# A nanobody against a bacterial DUF4258 protein

The surface this nanobody covered on its target, a bacterial DUF4258 domain-containing protein, comprised a helix, neighbouring strands and the tail of the chain.

Target sequence: MKFSKHAKDKLNLYGTTEEVLQEALRKPLYICRDYEKFSTVYIVELEGKIFSVVVKDNTIITIYRTDLNRLNSRIKSGRWNCWSCN

Starting nanobody: QVQLVESGGGSVQAGGSLRLSCAASGNVRSLAAMGWFRQGPGKEREGVASIITRLGKTYYTDSVKGRFTISQDNAKNTIYLQMNSLKPEDTAMYFCAGARSLGPGMLDVSSYDYWGRGTQVTVSS

A model of the two together, with the target as the first chain:
Amino acid sequence: MKFSKHAKDKLNLYGTTEEVLQEALRKPLYICRDYEKFSTVYIVELEGKIFSVVVKDNTIITIYRTDLNRLNSRIKSGRWNCWSCN
Amino acid sequence: QVQLVESGGGSVQAGGSLRLSCAASGNVRSLAAMGWFRQGPGKEREGVASIITRLGKTYYTDSVKGRFTISQDNAKNTIYLQMNSLKPEDTAMYFCAGARSLGPGMLDVSSYDYWGRGTQVTVSS
């Protein structure tokens, strides 16, 4: 999976690496489909923190700390549908 | 294929407490969420509390907020419902449920795929 320039900047901001993130993506907590942006969002745990990893066309576009209230709003509205993995 | 087995039901006087347990077995990795539902005499089944198991986000129907607490023990694939300050209106068959996905209506019956047989809770005045 490729990383955009923005995603690489986010890795540096969070003090992690492509290799660490790619390993986390092998065992996501949830995989969500975003029906507004037509992207896939991986919910992963890194060092005790929960991150959302946005993927489109096999490219990681951005990475951000997961906000449970916003995740709940996305699910409640039907914008996201999520499945458990692992 | 997921099996859900509830326990902990019984009779108690108003103001009392009970703790329900629900053990999940089988393909538990497919569970995205779990929850408690109840059905009182002559009423439709309604959501009571639910949890996004891997994120810990909880949901409660208004009538039980502050009195009931859903919790989990992921090592045992078990959820609990601590019911305090019980009222006669809480009398119902309580069901454990599991969902394969997260979508709208975390307390809606239609969002859940797997169901236990239920455990009776009776609260006398």
């Amino acid at each position: 999976m490729k990383f955009s320039k923005h995603a690489k900047d986010k890795l540096n901001l969070y003090g992690t690496t492509e290799e660490v993130l790619q390993e986390a993506l092998r065992k996501p907590l949830y995989i969500c489909r975003d029906y507004e942006k037509f992207s896939t969002v991986y919910i992963v745990e890194l060092e005790g923190k929960i991150f959302s990893v946005v993927v489109k066309d096999n490219t990681i576009i951005t990475i951000y700390r997961t906000d449970l209230n916003r995740l709940n709003s996305r699910i409640k509205s039907g914008r996201w549908n999520c499945w458990s993995c692992n | 294929q997921v099996q859900l087995v509830e326990s902990g039901g019984g009779s108690v006087q108003a103001g009392g407490s009970l703790r329900l347990s629900c053990a999940a077995s089988g393909n538990v990795r497919s569970l995205a969420a779990m929850g408690w539902f109840r059905q009182g005499p002559g009423k439709e089944r309604e959501g009571v509390a639910s949890i996004i198991t891997r994120l810990g986000k909880t949901y409660y129907t208004d009538s039980v907020k502050g009195r009931f607490t859903i919790s989990q023990d992921n090592a045992k694939n078990t959820i609990y419902l601590q019911m305090n300050s019980l009222k006669p209106e809480d009398t119902a068959m309580y069901f454990c449920a599991g969902a394969r996905s997260l979508g709208p209506g975390m307390l809606d019956v239609s969002s859940y795929d797997y169901w236990g047989r239920g455990t009776q809770v009776t609260v006398s005045s």

Numbering runs sequentially along each chain, without an antibody scheme. The nanobody's CDR1 lay along the target's tail at Ser84 and Asn86, CDR2 met the target's Tyr30 and the helix around Asn72, and CDR3 stretched from Ile75 to Trp83.

All structures and binding effects here came from computation, not experiment. Each step made one nanobody mutation in the reference, the best design up to that point.

## 1. Glycine 103 to histidine

In the glycine 103 to histidine variant, predicted recognition of the target was poorer. This CDR3 glycine had grazed the target's Ile75 and Asn81. Histidine brushed only Ile75, and the adjacent Pro104 lost contact with the target's Gly78, suggesting that the loop needed glycine's small size or flexibility.

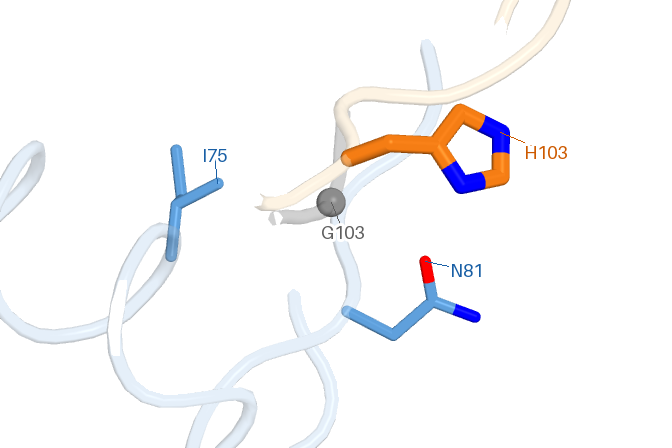
Glycine 103 (gray) to histidine (orange), with the target's Ile75 and Asn81 in blue. In every panel, a dashed line is a polar contact in that particular model; some don't hold up in repeat predictions, and the text doesn't count them.

## 2. Arginine 100 to phenylalanine

With arginine 100 changed to phenylalanine, the nanobody was predicted to bind less strongly than the reference. The CDR3 arginine had only skimmed the target's Trp83 and Ser84, whereas phenylalanine rested against Trp83. Aromatic pairing is often favourable, so the contacts did not explain the decline.

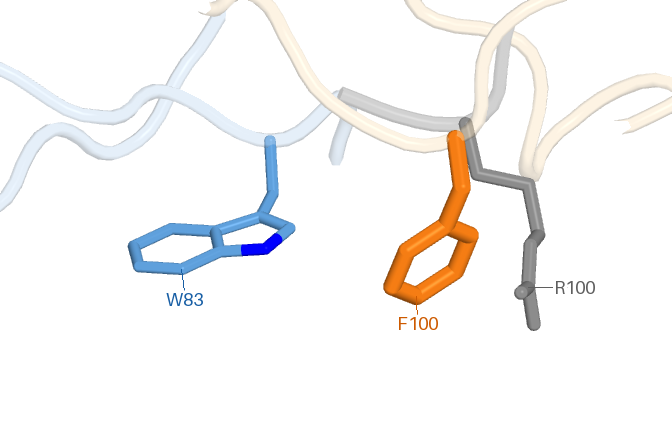
Arginine 100 to phenylalanine, with the target's Trp83.

## 3. Serine 30 to tyrosine

For predicted binding, serine 30 to tyrosine was beneficial. This CDR1 position gave up a backbone hydrogen bond to the target's Ser84 and kept only a glancing contact there, which left the gain without an obvious explanation. The variant became the reference.

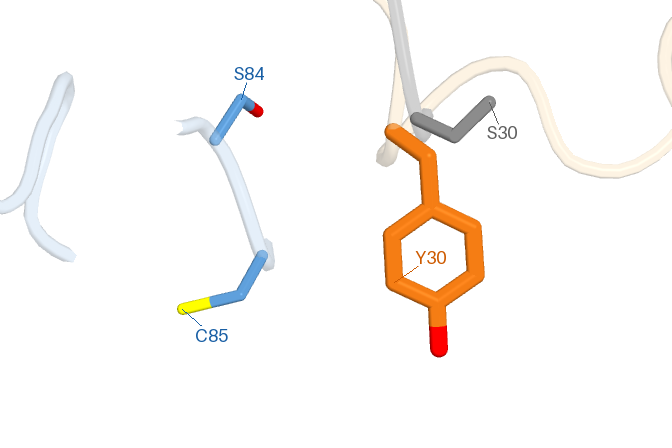
Serine 30 to tyrosine, with the target's Ser84 and Cys85.

## 4. Lysine 57 to alanine

Changing lysine 57 to alanine was expected to compromise binding. The CDR2 lysine had lain against Asn72 on the target's helix, which alanine scarcely reached. The longer side chain probably supplied useful contact surface.

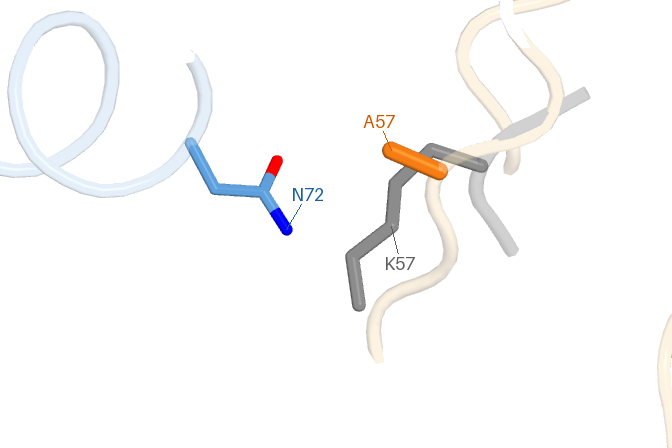
Lysine 57 to alanine, with the target's Asn72.

## 5. Arginine 29 to tyrosine

Arginine 29 to tyrosine brought a decline in predicted affinity. Tyrosine preserved this CDR1 position's backbone hydrogen bond to the target's Ser84 and its contact with Asn86. However, the nanobody's Arg54 lost its hydrogen bond to the Asn86 backbone, so the cost may have been indirect.

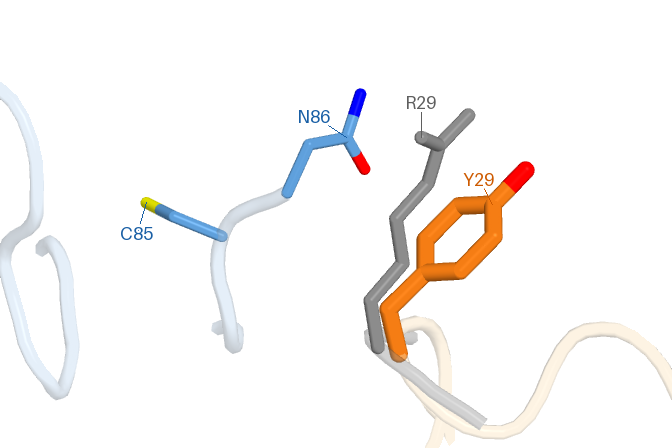
Arginine 29 to tyrosine, with the target's Cys85 and Asn86.

## 6. Arginine 54 to tyrosine

Following mutation of arginine 54 to tyrosine, predicted binding was greatly reduced. The CDR2 arginine had lain across the target's Leu29 and Tyr30 and hydrogen-bonded to Ser84 and the backbones of Leu29 and Asn86, while its own backbone bonded to the target's Tyr30. The variant could not be placed reliably. A rigid, neutral ring presumably could not bridge strand and tail in the same way.

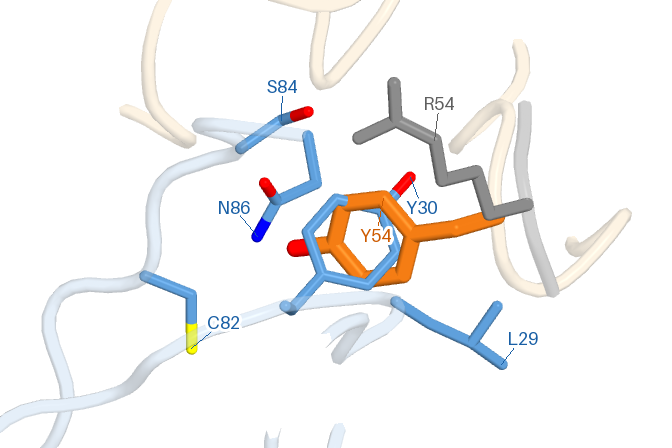
Arginine 54 to tyrosine, laid onto the earlier design's pose, with the target's Leu29, Tyr30, Ser84 and Asn86.

## 7. Leucine 102 to valine

In the leucine 102 to valine variant, modelled recognition was far poorer. This CDR3 leucine had nestled among the target's Tyr30, Ile75 and Cys82, with its backbone hydrogen-bonded to Asn81 and to the Cys82 backbone. No trustworthy binding mode emerged for valine, which is shorter, branches closer to the backbone and probably could not fill that hydrophobic patch.

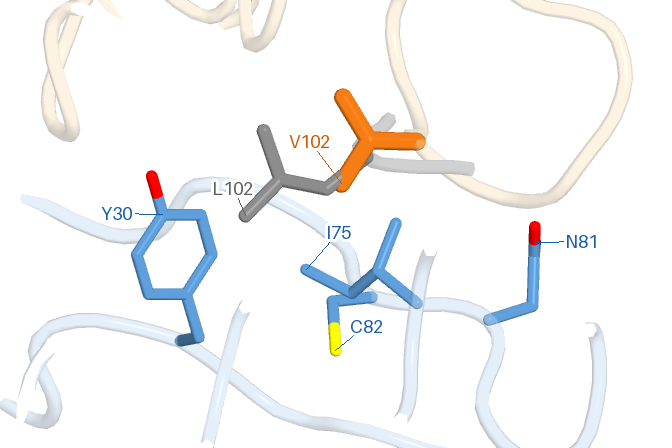
Leucine 102 to valine, with the target's Tyr30, Ile75, Asn81 and Cys82.

## 8. Arginine 29 to leucine

The arginine 29 to leucine variant was predicted to bind less strongly than the reference. Like tyrosine, leucine kept the contacts with the target's Ser84 and Asn86, yet the nanobody's Arg54 again lost its bond to the Asn86 backbone. Both substitutions removed a positive charge, which may have helped to position the target's tail.

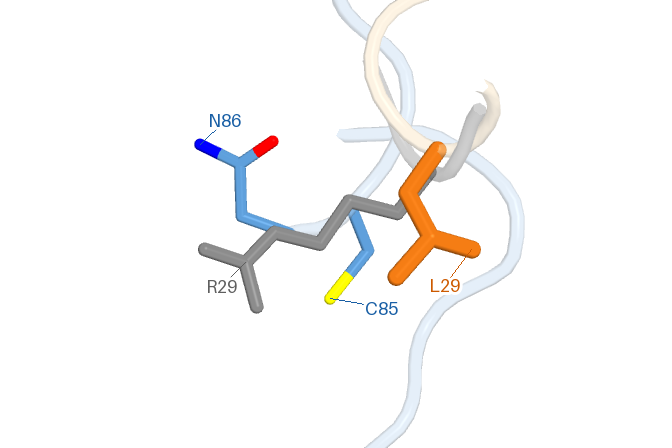
Arginine 29 to leucine, with the target's Cys85 and Asn86.

## 9. Serine 101 to leucine

Serine 101 to leucine was highly detrimental to predicted binding. The CDR3 serine had made only light contact with the target's Asn81, Cys82 and Trp83, and the variant's position on the target was uncertain. Such light contacts hardly explained the loss, although a branched, nonpolar group may have been ill suited to this strand.

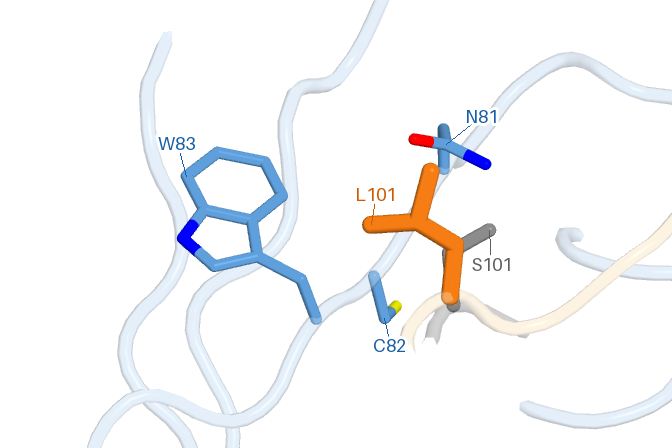
Serine 101 to leucine, laid onto the earlier design's pose, with the target's Asn81, Cys82 and Trp83.

## 10. Isoleucine 52 to phenylalanine

Changing isoleucine 52 to phenylalanine was expected to improve binding. The CDR2 isoleucine had leaned on the target's Tyr30, whereas phenylalanine reached Ile75 on the helix. The nanobody's Leu55 also gained contact with the target's Ile50, though Arg54 lost its bond to the target's Leu29 backbone. Better hydrophobic packing apparently outweighed that loss, and this variant became the reference.

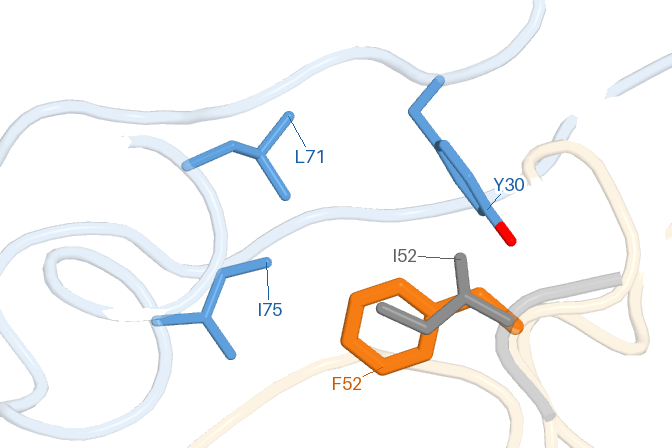
Isoleucine 52 to phenylalanine, with the target's Tyr30, Leu71 and Ile75.

## 11. Serine 101 to arginine

Serine 101 to arginine improved predicted affinity. In the current reference, serine rested against the target's Trp83. Arginine kept that contact, lay along Asn81 and hydrogen-bonded to it. Size alone was thus unlikely to explain the leucine result, and the position seemed to favour a flexible chain with a polar tip. This mutation was carried forward too.

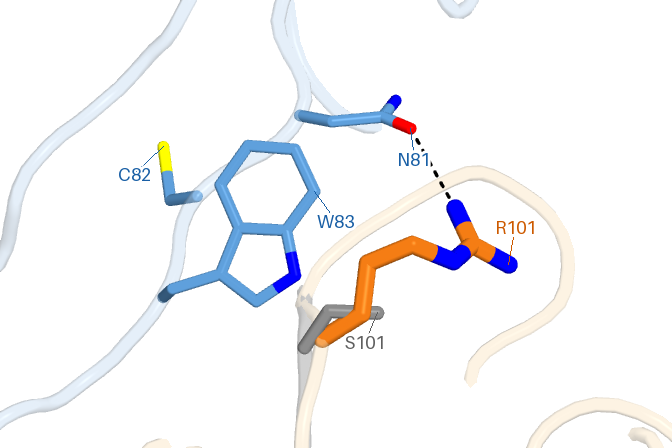
Serine 101 to arginine, with the target's Asn81, Cys82 and Trp83.

## 12. Arginine 54 to leucine

Following mutation of arginine 54 to leucine, predicted binding fell sharply, and the model gave no dependable placement. Leucine might have imitated arginine's hydrophobic contact with the target's Leu29 and Tyr30, but its side chain could not hydrogen-bond to Ser84 or the Asn86 backbone. As with tyrosine, the missing charged tip was a likely cause.

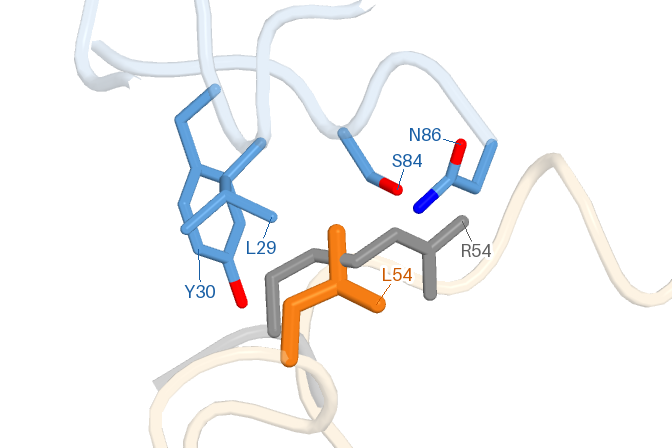
Arginine 54 to leucine, with the target's Leu29, Tyr30, Ser84 and Asn86.

## 13. Alanine 32 to glycine

In the alanine 32 to glycine variant, computed recognition was much poorer. The backbone hydrogen bond from this CDR1 position to the target's Tyr30 survived, but alanine's packing against that residue disappeared, as did the contact between the nanobody's Pro104 and the target's Gly78. Removing the methyl group probably left a gap and loosened the loop.

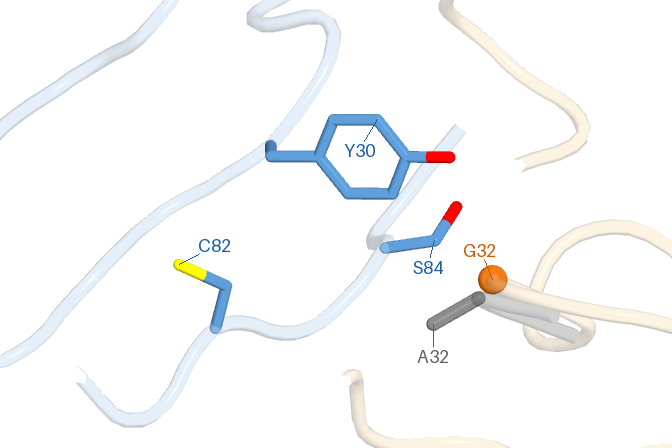
Alanine 32 to glycine, with the target's Tyr30, Cys82 and Ser84.

## 14. Leucine 31 to arginine

The leucine 31 to arginine variant was predicted to bind far less strongly than the reference. Either side chain merely grazed the target's Ser84, but the neighbours changed. The nanobody's Arg29, Tyr30 and Arg54 lost, respectively, their bond to Ser84, contact with Cys85 and bond to the Asn86 backbone, while Ala32 gained contact with the target's Trp83. The leucine probably supported the shape of CDR1.

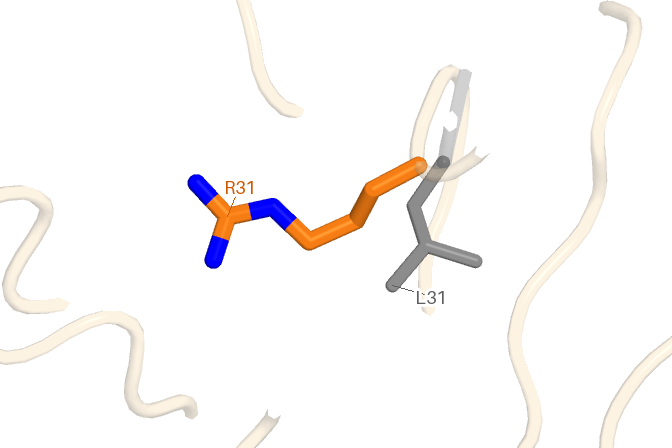
Leucine 31 to arginine, with no target residue close enough to be drawn.

## 15. Arginine 54 to lysine

For predicted binding, arginine 54 to lysine was essentially neutral. Lysine no longer rested against the target's Asn86, but it retained the packing with Leu29 and Tyr30 and the hydrogen bonds to Tyr30, Ser84 and the Asn86 backbone. A long, positively charged donor therefore seemed to be what mattered. The reference kept arginine.

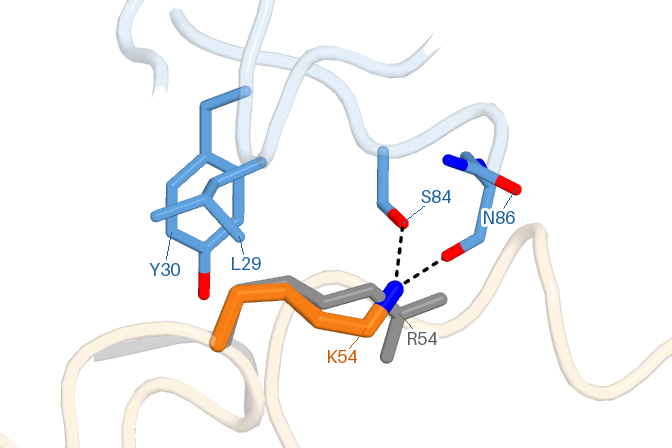
Arginine 54 to lysine, with the target's Leu29, Tyr30, Ser84 and Asn86.

## 16. Arginine 29 to lysine

Changing arginine 29 to lysine was expected to leave binding about the same. Lysine reproduced the backbone bond to the target's Ser84 and the contacts with Cys85 and Asn86. Set beside tyrosine and leucine, this suggested a preference for positive charge near the target's C-terminus. Arginine again stayed.

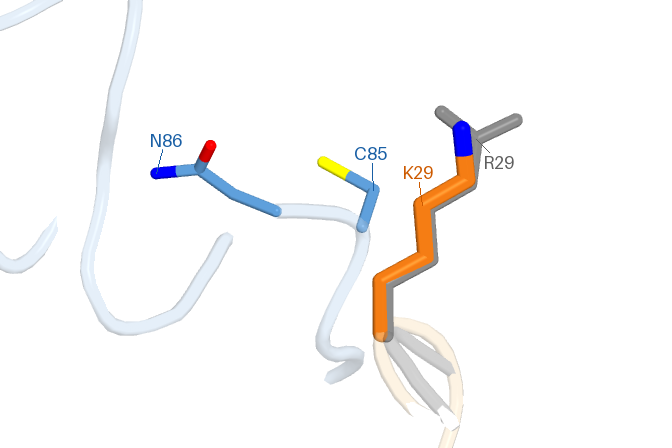
Arginine 29 to lysine, with the target's Cys85 and Asn86.

## 17. Phenylalanine 52 to tyrosine

Phenylalanine 52 to tyrosine lowered predicted affinity. The ring still met the target's Ile75, and tyrosine added a hydrogen bond to Asn72. That bond may not have repaid the cost of stripping water from a hydroxyl in largely hydrophobic surroundings.

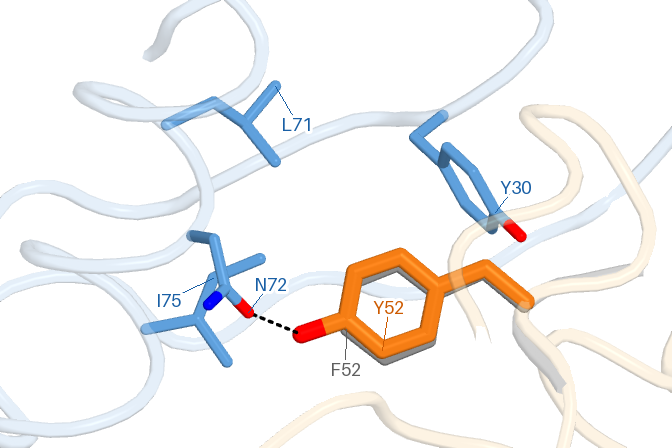
Phenylalanine 52 to tyrosine, with the target's Tyr30, Leu71, Asn72 and Ile75.

## 18. Phenylalanine 52 to leucine

Following mutation of phenylalanine 52 to leucine, predicted binding was reduced. Leucine lost the contact with the target's Ile75 and only skimmed its Tyr30 and Leu71. The nanobody's Pro104 also parted from the target's Gly78, although Ala32 gained contact with Trp83. Like the original isoleucine, leucine seemed too short to reach Ile75.

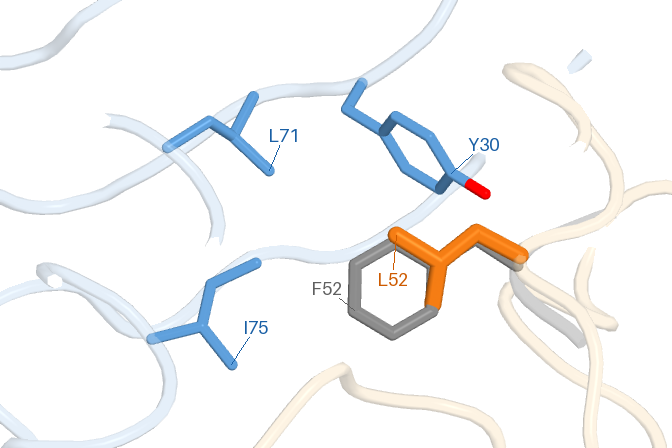
Phenylalanine 52 to leucine, with the target's Tyr30, Leu71 and Ile75.

## What the target wants from a binder

The best design came from step 11 and combined serine 30 to tyrosine, isoleucine 52 to phenylalanine and serine 101 to arginine. It was predicted to bind far better than the starting nanobody, with a confidently modelled interface.

Final nanobody: QVQLVESGGGSVQAGGSLRLSCAASGNVRYLAAMGWFRQGPGKEREGVASIFTRLGKTYYTDSVKGRFTISQDNAKNTIYLQMNSLKPEDTAMYFCAGARRLGPGMLDVSSYDYWGRGTQVTVSS

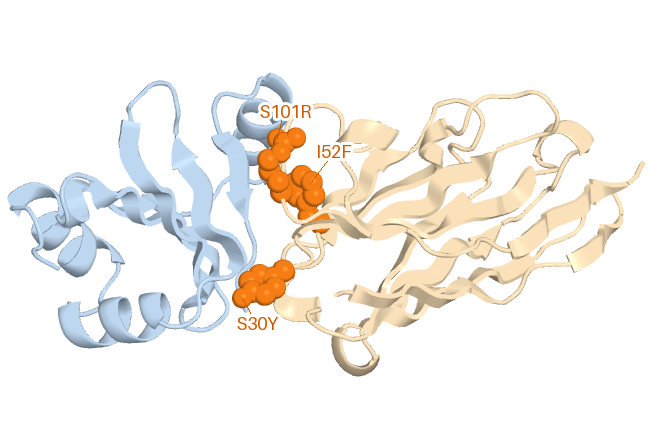
The final complex, with the target in pale blue, the nanobody in pale orange and the side chains that differ from the start as orange spheres.

The predictions favoured a closely fitted hydrophobic centre around the target's Tyr30 and Ile75, supplied by the nanobody's Ala32, Phe52 and Leu102. Leu55 extended this patch to the target's Ile50, Leu68 and Leu71, though it was never varied. Around that centre they favoured long, positively charged side chains: arginine or lysine at nanobody positions 29 and 54 for the target's tail, arginine at 101 for Asn81 and Trp83, and lysine at 57 for Asn72. They also preferred the nanobody's Tyr30, which ended up against the target's Cys85, and retention of Leu31, Arg100 and Gly103 despite their light contacts.

The changes to avoid, by the same predictions, were smaller side chains at nanobody positions 32, 52, 57 and 102, a hydroxyl on the ring at 52, and hydrophobic replacements at 29, 54, 100 and 101. Charge at 31 and bulk at 103 were also disfavoured, apparently because they disturbed their neighbours' hold on the target.